# An antibody Fv against GTNG_2792

The starting design is an antibody Fv modelled against the UPF0457 protein GTNG_2792 from Geobacillus thermodenitrificans, where it sits across a strand and a neighbouring helix. Every structure and binding outcome here is a prediction, with no measured affinity behind it.

Target sequence: MMSGIKVEKLNDKLVISWLLSKIEVPISDIVKVTFDDTYGGEEKTAIRIGTPYGATDRLVILTHSNTYILFTTDAISIKNKIFSFINEQLQQK

Starting design: VH: QVQLVQSGAEVKKPGASVKVSCKASGYTSRNDAIHWVRQAPGQGLEWVGWIDPYSGFTFYAQKFRGRVTMTRDTSISTAYMELSRLRSDDTAVYYCARESIKPGGRSIILDPWGRGTLVTVSS VL: QAVLTQPPSVSGAPGQRVTISCTGSSSNIGARNVVHWYQQLPGTAPKLLIYENNKRPSGVPDRFSGSKSGTSASLAITGLQAEDEADYYCQSLLNQFTGGVFGGGTQLTVL

Here is the predicted structure of the unmutated complex.
């Protein structure tokens, strides 16, 4: 299914893609990645990505300035990817 | 109310390993990371790292990378911290604490904390 | 790692007001980071006292207050009581991934 949400790391940014849309979130702005949408303010003001119809889960990305709600069937995998990107950015030698 | 129940005190020799447990009782959330913070006698708080108990993902303070391993068993709501190659300066009380966010908040807090597990490393 | 500087000790008599400072930098307290405060009574685990600079959790008396200005934060305790004798730690947060940066702690003595 080509309409799924995809995430990738580009430099210091998380890139969230759905259909023709791309949203860039600075990784340093991410406060928490969670399944609970009661964090970080009103659900009405959240930036919603994907379609709730057919999605089994919500993944919430809380940043210092915005709340992103991702409607997906793949929330656990996306969360793990985001954590890996953040860990990769925080790794130092 | 969530409570964190930690395993009992341990006495170890230098070079050994220790594994401390932290069981969440009451309510648990798949979103609540467990942090580990230690406090040497008469000293301040030192962050060790955290584990996301749902995914098992871990972040460790640089000082402890290579010596600490955090794991969990979701079936019993328990997080573990194992510290290897113990030295006398690892003597400390090891606390677990739940990461949470207050409703409407935009920051993480540590609340509640376990009562701590004293680990004594002596020859 | 970011360093948060607290005075090693402060003291006050019962009924007095004391303040505990937490000095950071433009990269932590001076940025968008918030400051939390934890109280550690003798022989016990730390407990959340003030969160997000100046908010009190349920059960914390209003004689405890917090503030943040510039690169510093402050915890104020009015009407000092014997049970306030404890260690106090500030914490400046960036995100869930760096969450363990604490100030060095301040021992409050009630005379």
């Amino acid at each position: 299914m080509m309409s799924g949400i995809k995430v990738e790391k580009l430099n210091d940014k998380l890139v969230i893609s759905w259909l023709l849309s791309k949203i860039e979130v600075p990784i340093s702005d991410i406060v928490k990645v969670t399944f609970d949408d009661t964090y970080g303010g009103e659900e009405k003001t959240a930036i919603r990505i994907g379609t709730p119809y057919g999605a089994t889960d919500r993944l919430v990305i809380l940043t210092h300035s915005n709340t992103y709600i991702l409607f997906t069937t793949d929330a656990i995998s996306i969360k793990n990817k985001i954590f890996s990107f953040i860990n990769e950015q925080l790794q130092q030698k | 109310q969530v409570q964190l129940v930690q395993s009992g005190a341990e006495v170890k020799k230098p070079g050994a390993s220790v594994k401390v447990s932290c069981k969440a009782s009451g309510y648990t959330s798949r979103n609540d990371a467990i942090h580990w913070v230690r406090q040497a006698p008469g000293q301040g708080l030192e962050w060790v790292g955290w584990i996301d108990p749902y995914s098992g993902f871990t972040f460790y303070a640089q000082k402890f990378r290579g010596r600490v391993t955090m794991t969990r068993d979701t079936s019993i709501s328990t997080a573990y911290m194992e510290l290897s190659r113990l030295r006398s300066d690892d003597t400390a009380v090891y606390y677990c604490a739940r990461e949470s966010i207050k409703p409407g908040g935009r920051s993480i807090i540590l609340d509640p904390w376990g009562r701590g597990t004293l680990v004594t490393v002596s020859s | 790692q970011a360093v948060l500087t607290q005075p090693p000790s402060v003291s006050g008599a019962p009924g007095q007001r004391v303040t505990i400072s937490c000095t950071g930098s433009s990269s932590n307290i001076g940025a968008r980071n918030v400051v939390h405060w934890y109280q550690q009574l003798p022989g016990t685990a730390p407990k959340l006292l003030i969160y997000e600079n100046n908010k009190r959790p349920s059960g914390v008396p209003d004689r405890f207050s917090g503030s943040k200005s510039g690169t510093s934060a402050s915890l104020a305790i009015t009407g000092l009581q014997a049970e306030d004798e404890a260690d106090y730690y500030c914490q400046s947060l960036l995100n869930q991934f760096t969450g363990g940066v604490f100030g060095g702690g301040t021992q409050l003595t009630v005379l």

Numbering runs sequentially along each chain and follows no antibody scheme. Binder residues are marked heavy or light, and all others belong to the target.

Along the strand, light Gln96 pairs its backbone with target Val31, while heavy Asn31 hydrogen-bonds to Lys32, Thr34 and Phe35. Heavy Glu99 and heavy Ile101 also meet Lys32. On the helix, target Phe83 is surrounded by heavy Trp50, heavy Phe57 and light Phe97, and Lys79 forms a salt bridge with heavy Asp52. Each trial mutates the parent, meaning the best design so far.

## The CDR3 loops around target Lys32 and His64

What do heavy Ser100→Gly and light Leu94→Val do to the starting design? The pair is predicted to be tolerated, with no gain, so the parent stays. Heavy position 100 has no steady contact either way. Light Leu94 makes a backbone hydrogen bond to target His64 that the valine lacks, which suggests the bond is dispensable here.

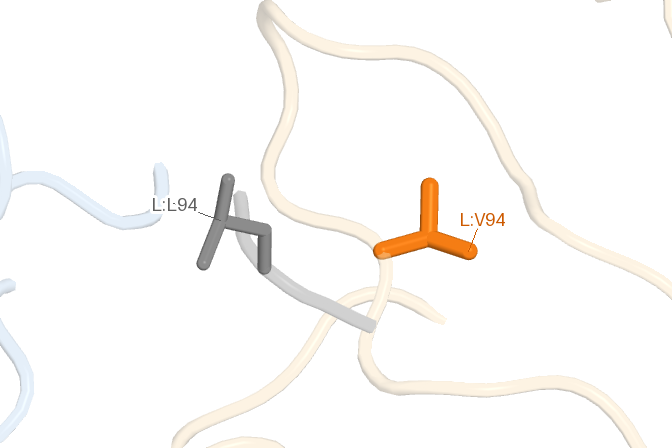
Light Leu94→Val, with the old binder laid onto the new pose, the old side chain gray and the new one orange; target residues, blue in close-ups, are too distant to be drawn. The close-ups each come from a single predicted structure, whose polar contacts are dashed; the description keeps to bonds found in a majority of the models.

What if light Leu94→Val comes with heavy Leu110→Arg and light Gly99→Pro? This set is predicted to improve binding and becomes the parent. Light Val94 only grazes target Val31 and His64, and the other mutated positions make no steady contact. Elsewhere, heavy Arg30 gains salt bridges to Asp37 and Asp57, while heavy Glu99 loses its bridge to Lys32. Proline may stiffen the light loop, but no single mutation can take the credit.

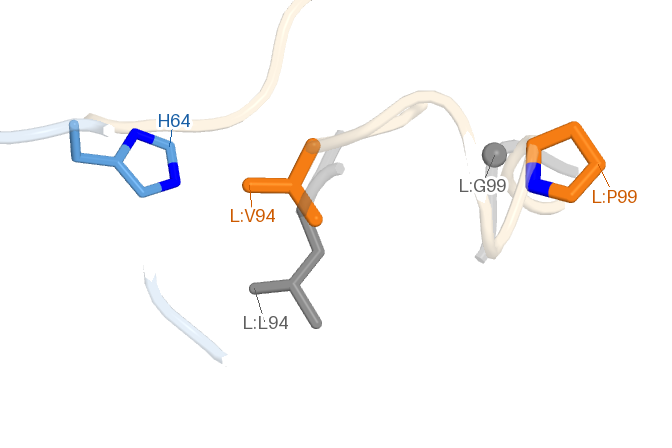
Light Leu94→Val and light Gly99→Pro, shown with target His64.

How does heavy Gly105→Ser fare alongside the reversions heavy Arg110→Leu and light Val94→Leu? The prediction is about level, and none is kept. Heavy Ser105 gives up the glycine's backbone hydrogen bond to target Lys32 and merely brushes Leu62. Light Leu94 recovers its bond to His64, and heavy position 110 stays out of contact.

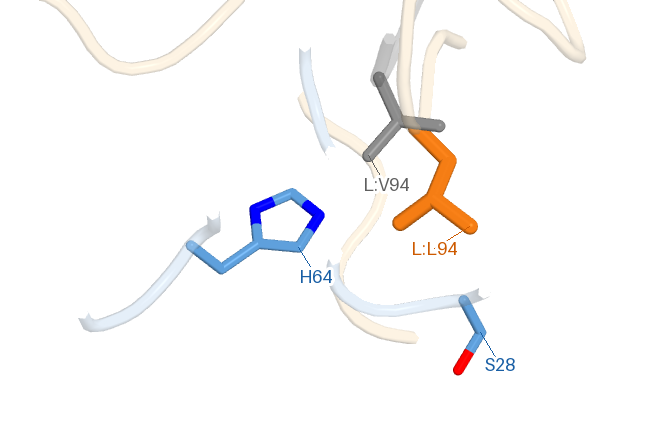
Light Val94→Leu beside target Ser28 and His64.

Does heavy Arg106→Lys matter? Predicted binding hardly moves, so the arginine stays. It rests against target Val31, whereas the lysine lies against Leu62 and bonds to Lys32 through its backbone. Both side chains are long, flexible and positive, which may let either find a place.

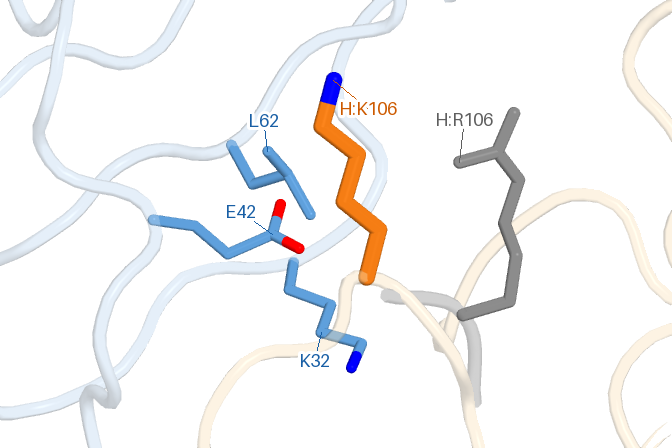
Heavy Arg106→Lys with target Lys32, Glu42 and Leu62, the old binder laid onto the new pose.

What follows from heavy Pro53→Thr with heavy Gly105→Ser? There is a slight predicted gain, and both are carried forward. Heavy position 53 has no steady contact before or after, and heavy Ser105 keeps the backbone bond to target Lys32. Nearby, heavy Ser107 adds its own backbone bond to Lys32 and heavy Pro103 reaches Asp36. CDR-H3 may be seated a little better, though the mutations' shares cannot be separated.

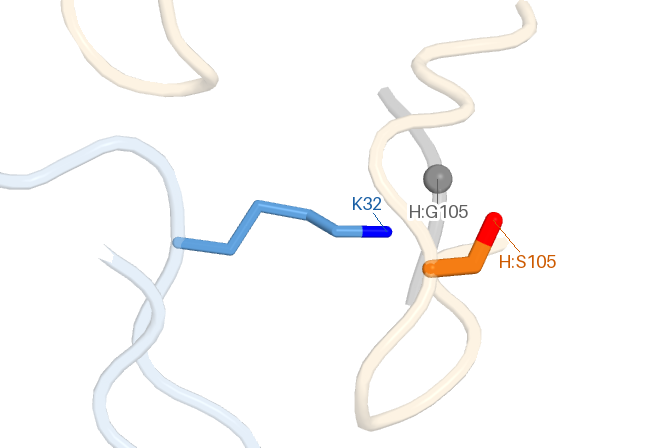
Heavy Gly105→Ser next to target Lys32.

## The helix face at target Lys79 and Phe83

Where do heavy Asp52→Gln and heavy Ile108→Tyr leave the design? It comes out even with the parent in the prediction and is set aside. The glutamine replaces a salt bridge to target Lys79 with a hydrogen bond and no longer touches Phe83. The tyrosine lies against Val31 and Lys32, where isoleucine only skimmed Val31. Added packing may offset the lost charge pair.

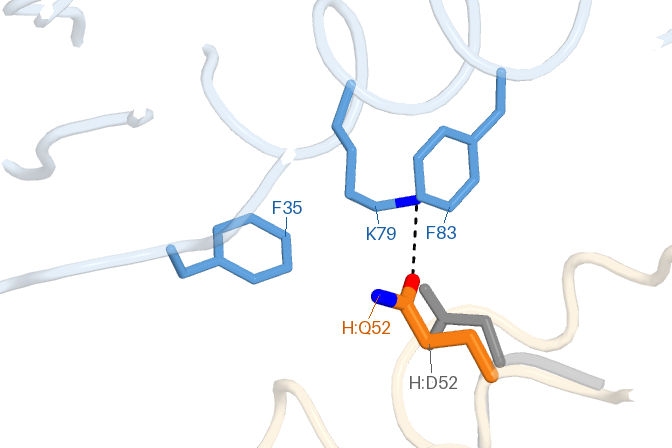
Heavy Asp52→Gln among target Phe35, Lys79 and Phe83.

What happens with heavy Phe57→Ile and light Phe97→Val? Together they are predicted to impair binding, and both phenylalanines stay. Heavy Ile57 still meets target Phe83 but trades Ser84 for Asn80. Light Val97 holds Phe83 and Ile86 yet falls short of Ile30 and Lys32. Branched side chains probably cover this surface less well than rings, although the trial cannot apportion the loss.

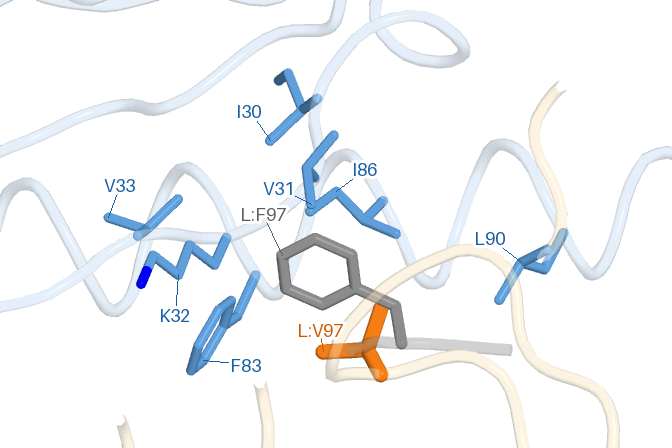
Light Phe97→Val between target residues Ile30 to Val33 and Phe83, Ile86 and Leu90.

## The rim around target Leu62 and His64

How do heavy Lys102→Leu and light Val94→Leu compare with the parent? They are predicted to be tolerated but bring no advantage, and are dropped. Backbone bonds to target Lys32 disappear at heavy positions 102 and 105. Meanwhile light Leu94 touches and hydrogen-bonds to His64, and heavy Asn31 bonds to Asp37 and Thr38, so the changes may cancel.

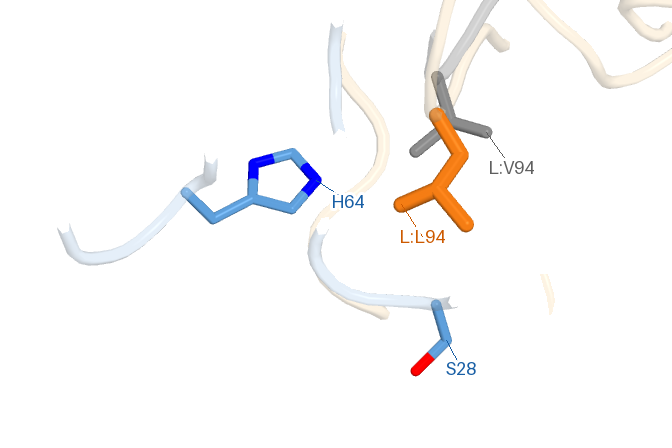
Light Val94→Leu with target Ser28 and His64.

What comes of reverting heavy Ser105→Gly, heavy Arg110→Leu and light Val94→Leu together? The predicted result is a tie, leaving the parent in place. Heavy Gly105 loses the backbone bond to target Lys32, while light Leu94 leans on Ser28 and His64 and bonds to the latter. Heavy position 110 again makes no steady contact, and its arginine does not appear essential.

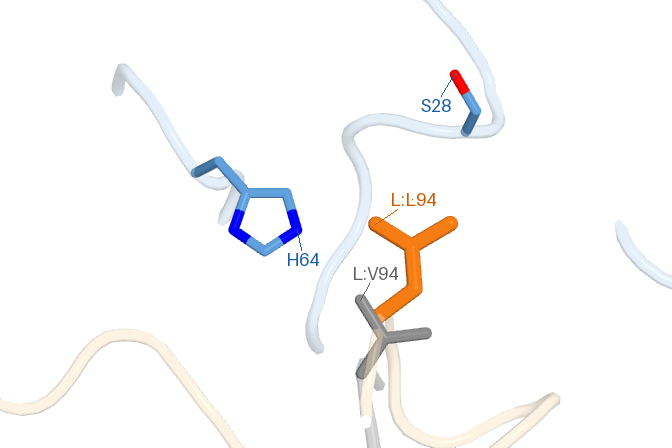
Target Ser28 and His64 near light Val94→Leu.

What is the effect of replacing positive charges through heavy Lys102→Asp and light Arg32→Ser? Binding is predicted to stay about the same, and neither is adopted. Heavy Asp102 retains the bond to target Lys32, which uses the backbone and so needs no particular side chain. Light Ser32 loses the salt bridge to Asp29 and the contact with His64, but light Asn33 picks up a hydrogen bond to His64.

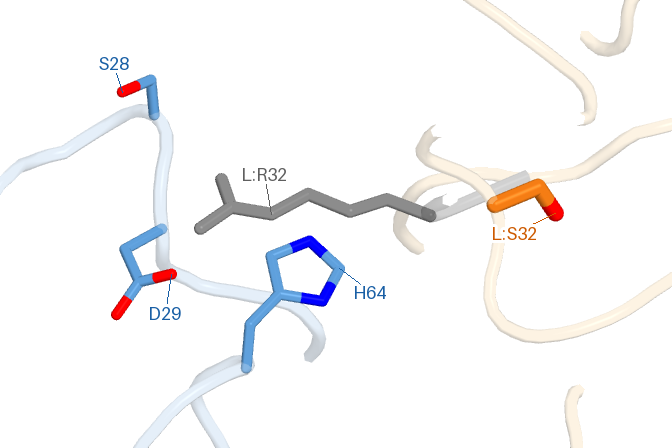
Light Arg32→Ser with target Ser28, Asp29 and His64.

And if heavy Arg106→Lys is paired with light Val94→Leu? The pair is neutral in the prediction, so the parent stands. In this parent, heavy Arg106 hydrogen-bonds to target Thr63 and His64. Lysine exchanges those bonds for a salt bridge to Glu42 while staying against Leu62, and light Leu94 settles against His64. This rim seems to offer a long positive side chain alternative partners.

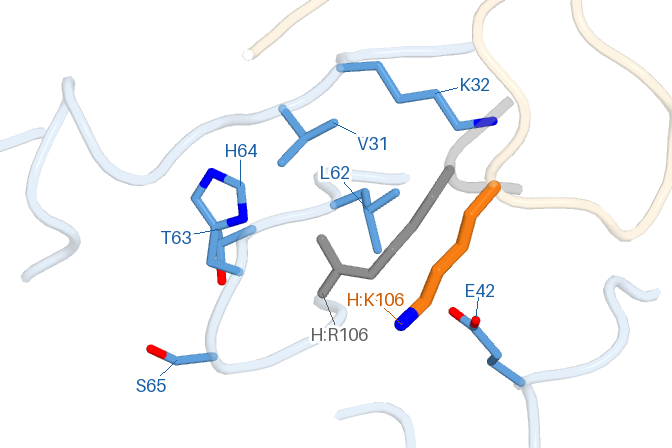
Heavy Arg106→Lys amid target residues including Glu42, Leu62, Thr63 and His64.

What does light Val94→Leu do by itself? It comes out behind in the prediction, and valine is retained. Either residue only grazes target Val31 and His64, so the local contacts do not explain the result. Farther off, heavy Arg30 loses Asp37 and heavy Phe59 loses Phe83. Since leucine is tolerated in the earlier combinations, the preference for valine seems to depend on context.

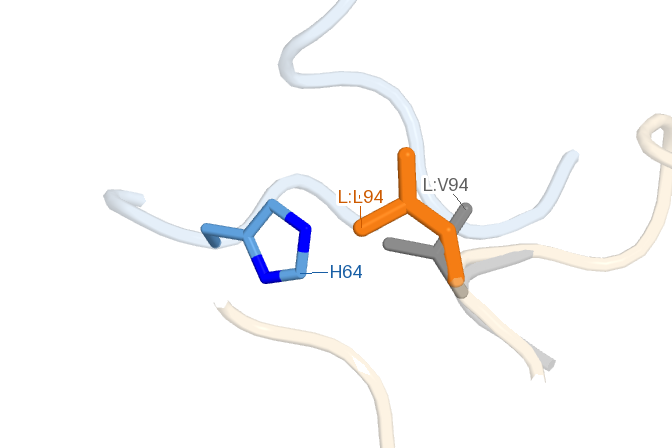
Light Val94→Leu near target His64.

## The strand from target Val31 to Phe35 and its border with the helix

How does the design respond to light Asn95→Tyr? It is predicted to bind worse, so the asparagine stays. Asparagine touches only target Val31, while tyrosine also reaches Ile30, Ile86 and Leu90. However, heavy Asp52 and heavy Phe59 come away from Phe83, and heavy Arg106 moves near the like-charged Lys32. The bulky ring may win its contacts by unsettling the rest of the interface.

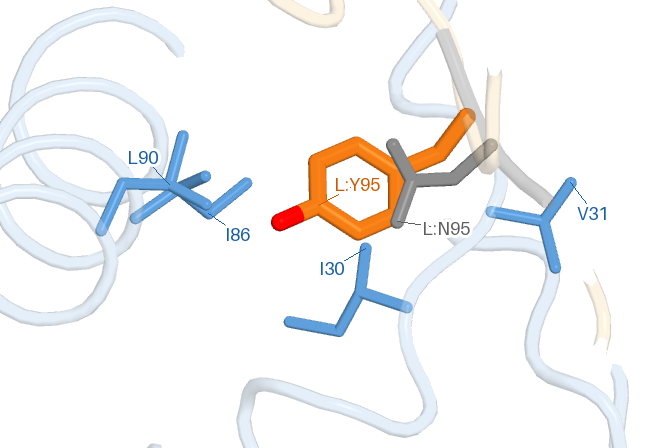
Light Asn95→Tyr with target Ile30, Val31, Ile86 and Leu90.

What does heavy Ile101→Leu change? This mutation is predicted to be advantageous and enters the parent. Both isomers lie against target Lys32 and Thr34, and the new contact is between heavy Pro103 and Val60. Moving the side-chain branch one carbon away from the backbone may let CDR-H3 fit more closely. Whatever the mechanism, the mutation is made alone and earns the credit.

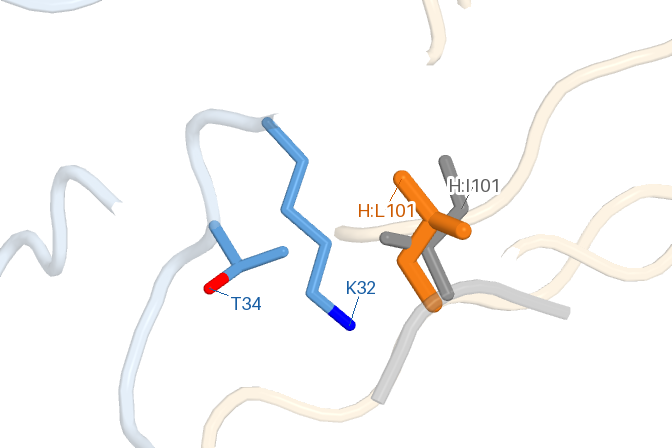
Heavy Ile101→Leu against target Lys32 and Thr34.

What about adding a negative charge with heavy Asn31→Asp? The result is a predicted loss, and the mutation is discarded. Aspartate keeps the contacts with target Thr34 and Phe35, adding a bond to the Asp36 backbone and a salt bridge to Lys79. Yet heavy Leu101 leaves Lys32 and Thr34, and heavy Phe59 leaves Leu90. That lost packing, or the cost of placing an acid near Asp36 and Asp37, may outweigh the new bridge.

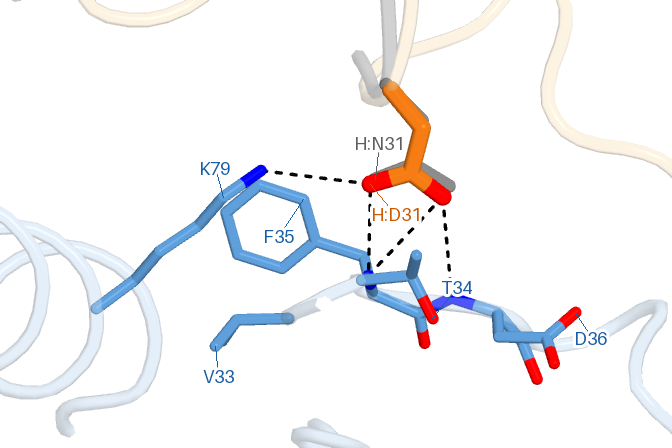
Heavy Asn31→Asp with target Val33, Thr34, Phe35, Asp36 and Lys79.

Does heavy Ser107→Gln shift the balance? It is predicted to be tolerated without benefit, and serine remains. Both residues bond to target Lys32 through the backbone. The longer side chain finds no partner of its own, which probably explains the indifference.

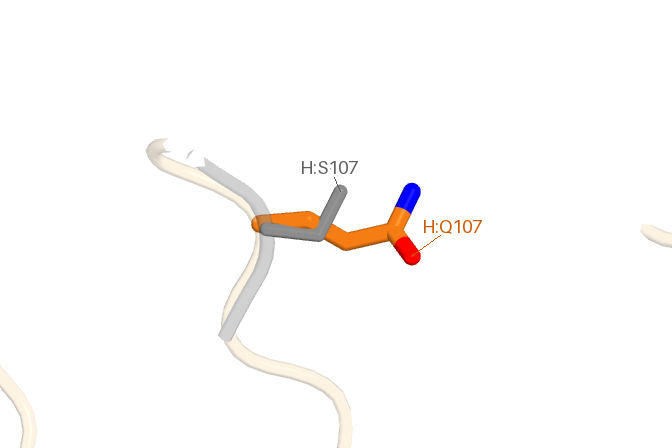
Heavy Ser107→Gln, with no target residue near enough to be drawn.

How does light Gln96→Arg fare? The prediction shows no real change, so the parent keeps glutamine. Arginine preserves the backbone pairing with target Val31 and still lies along Lys32, but lacks the hydrogen bond to the Val33 backbone. That bond appears expendable, at least when a long side chain remains.

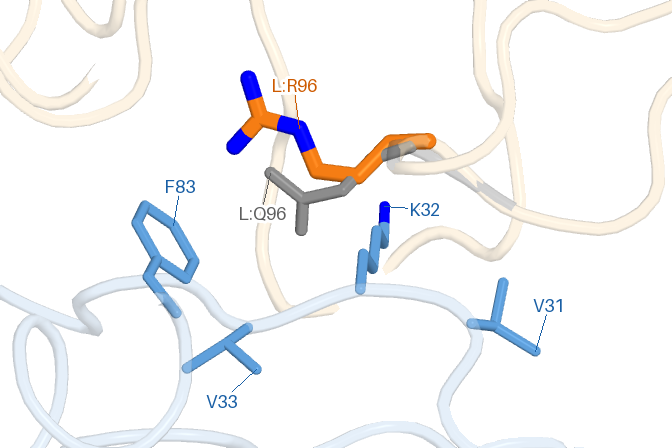
Light Gln96→Arg with target Val31, Lys32, Val33 and Phe83.

What results from heavy Lys102→Glu, heavy Ile108→Pro and light Gln96→Gly? The combination is predicted to be severely damaging and is rejected. Heavy Glu102 loses the backbone bond to target Lys32, and heavy Pro108, like the isoleucine, only skims Val31 and Lys32. Light Gly96 keeps the Val31 pairing but loses Lys32 and Val33. CDR-H3 also gives up contacts with Thr34, Asp36 and Val60. Proline restricts a backbone and glycine loosens it, so either loop may be distorted, but no mutation can be blamed individually.

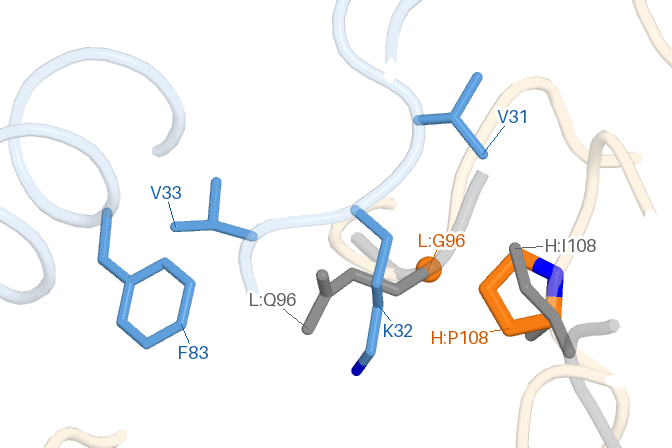
Light Gln96→Gly and heavy Ile108→Pro with target Val31, Lys32, Val33 and Phe83.

What does light Phe97→Val do on its own? It is predicted to impair binding, and phenylalanine stays. Valine again touches target Phe83 and Ile86 without reaching Ile30 or Lys32, while heavy Asp52 and heavy Phe59 slip off Phe83. With heavy Phe57 intact, this mutation is enough to cause a predicted loss, probably because the ring spans strand and helix.

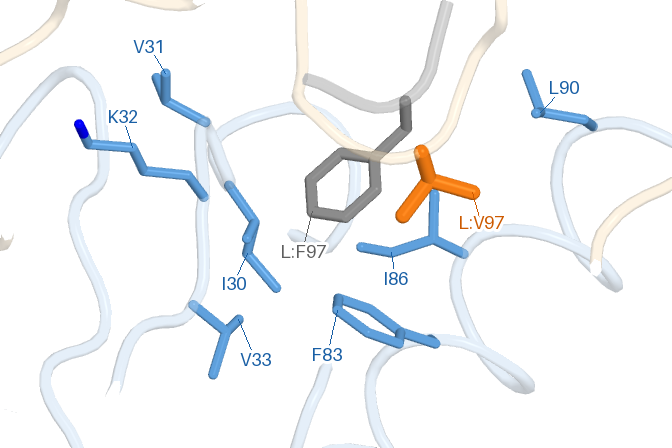
Light Phe97→Val among target residues including Ile30, Lys32, Phe83 and Ile86.

## The whole interface

The best design is the parent established by heavy Ile101→Leu, and it is predicted to bind far better than the start, with a confidently modelled interface. It also carries heavy Pro53→Thr, heavy Gly105→Ser, heavy Leu110→Arg, light Leu94→Val and light Gly99→Pro.

Final design: VH: QVQLVQSGAEVKKPGASVKVSCKASGYTSRNDAIHWVRQAPGQGLEWVGWIDTYSGFTFYAQKFRGRVTMTRDTSISTAYMELSRLRSDDTAVYYCARESLKPGSRSIIRDPWGRGTLVTVSS VL: QAVLTQPPSVSGAPGQRVTISCTGSSSNIGARNVVHWYQQLPGTAPKLLIYENNKRPSGVPDRFSGSKSGTSASLAITGLQAEDEADYYCQSLVNQFTPGVFGGGTQLTVL

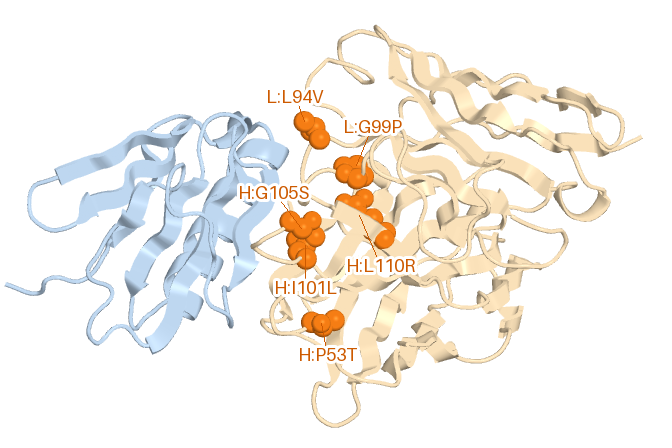
The final complex, with the target pale blue, the binder pale orange and side chains that differ from the start as orange spheres.

The predictions favor a binder that holds strand and helix together. Aromatic rings at heavy positions 50, 57 and 59 and light position 97 surround target Phe83, with the clearest evidence for light Phe97. Along the strand, they favor leucine over isoleucine at heavy 101, neutral asparagine over aspartate at heavy 31, and probably a long side chain such as glutamine or arginine at light 96. CDR-H3 holds target Lys32 largely through its backbone, so loop shape seems to count for more than side-chain identity at heavy 102, 105 and 107. At the edges, heavy Arg30 pairs with target aspartates, heavy 106 accepts arginine or lysine, and light 94 prefers valine when changed alone.

The predictions argue against shrinking light Phe97 to valine, placing tyrosine at light 95, making heavy 31 acidic, or combining glutamate at heavy 102 and proline at heavy 108 with glycine at light 96. A residue that gains contacts of its own can still lower predicted binding when established packing is lost around it.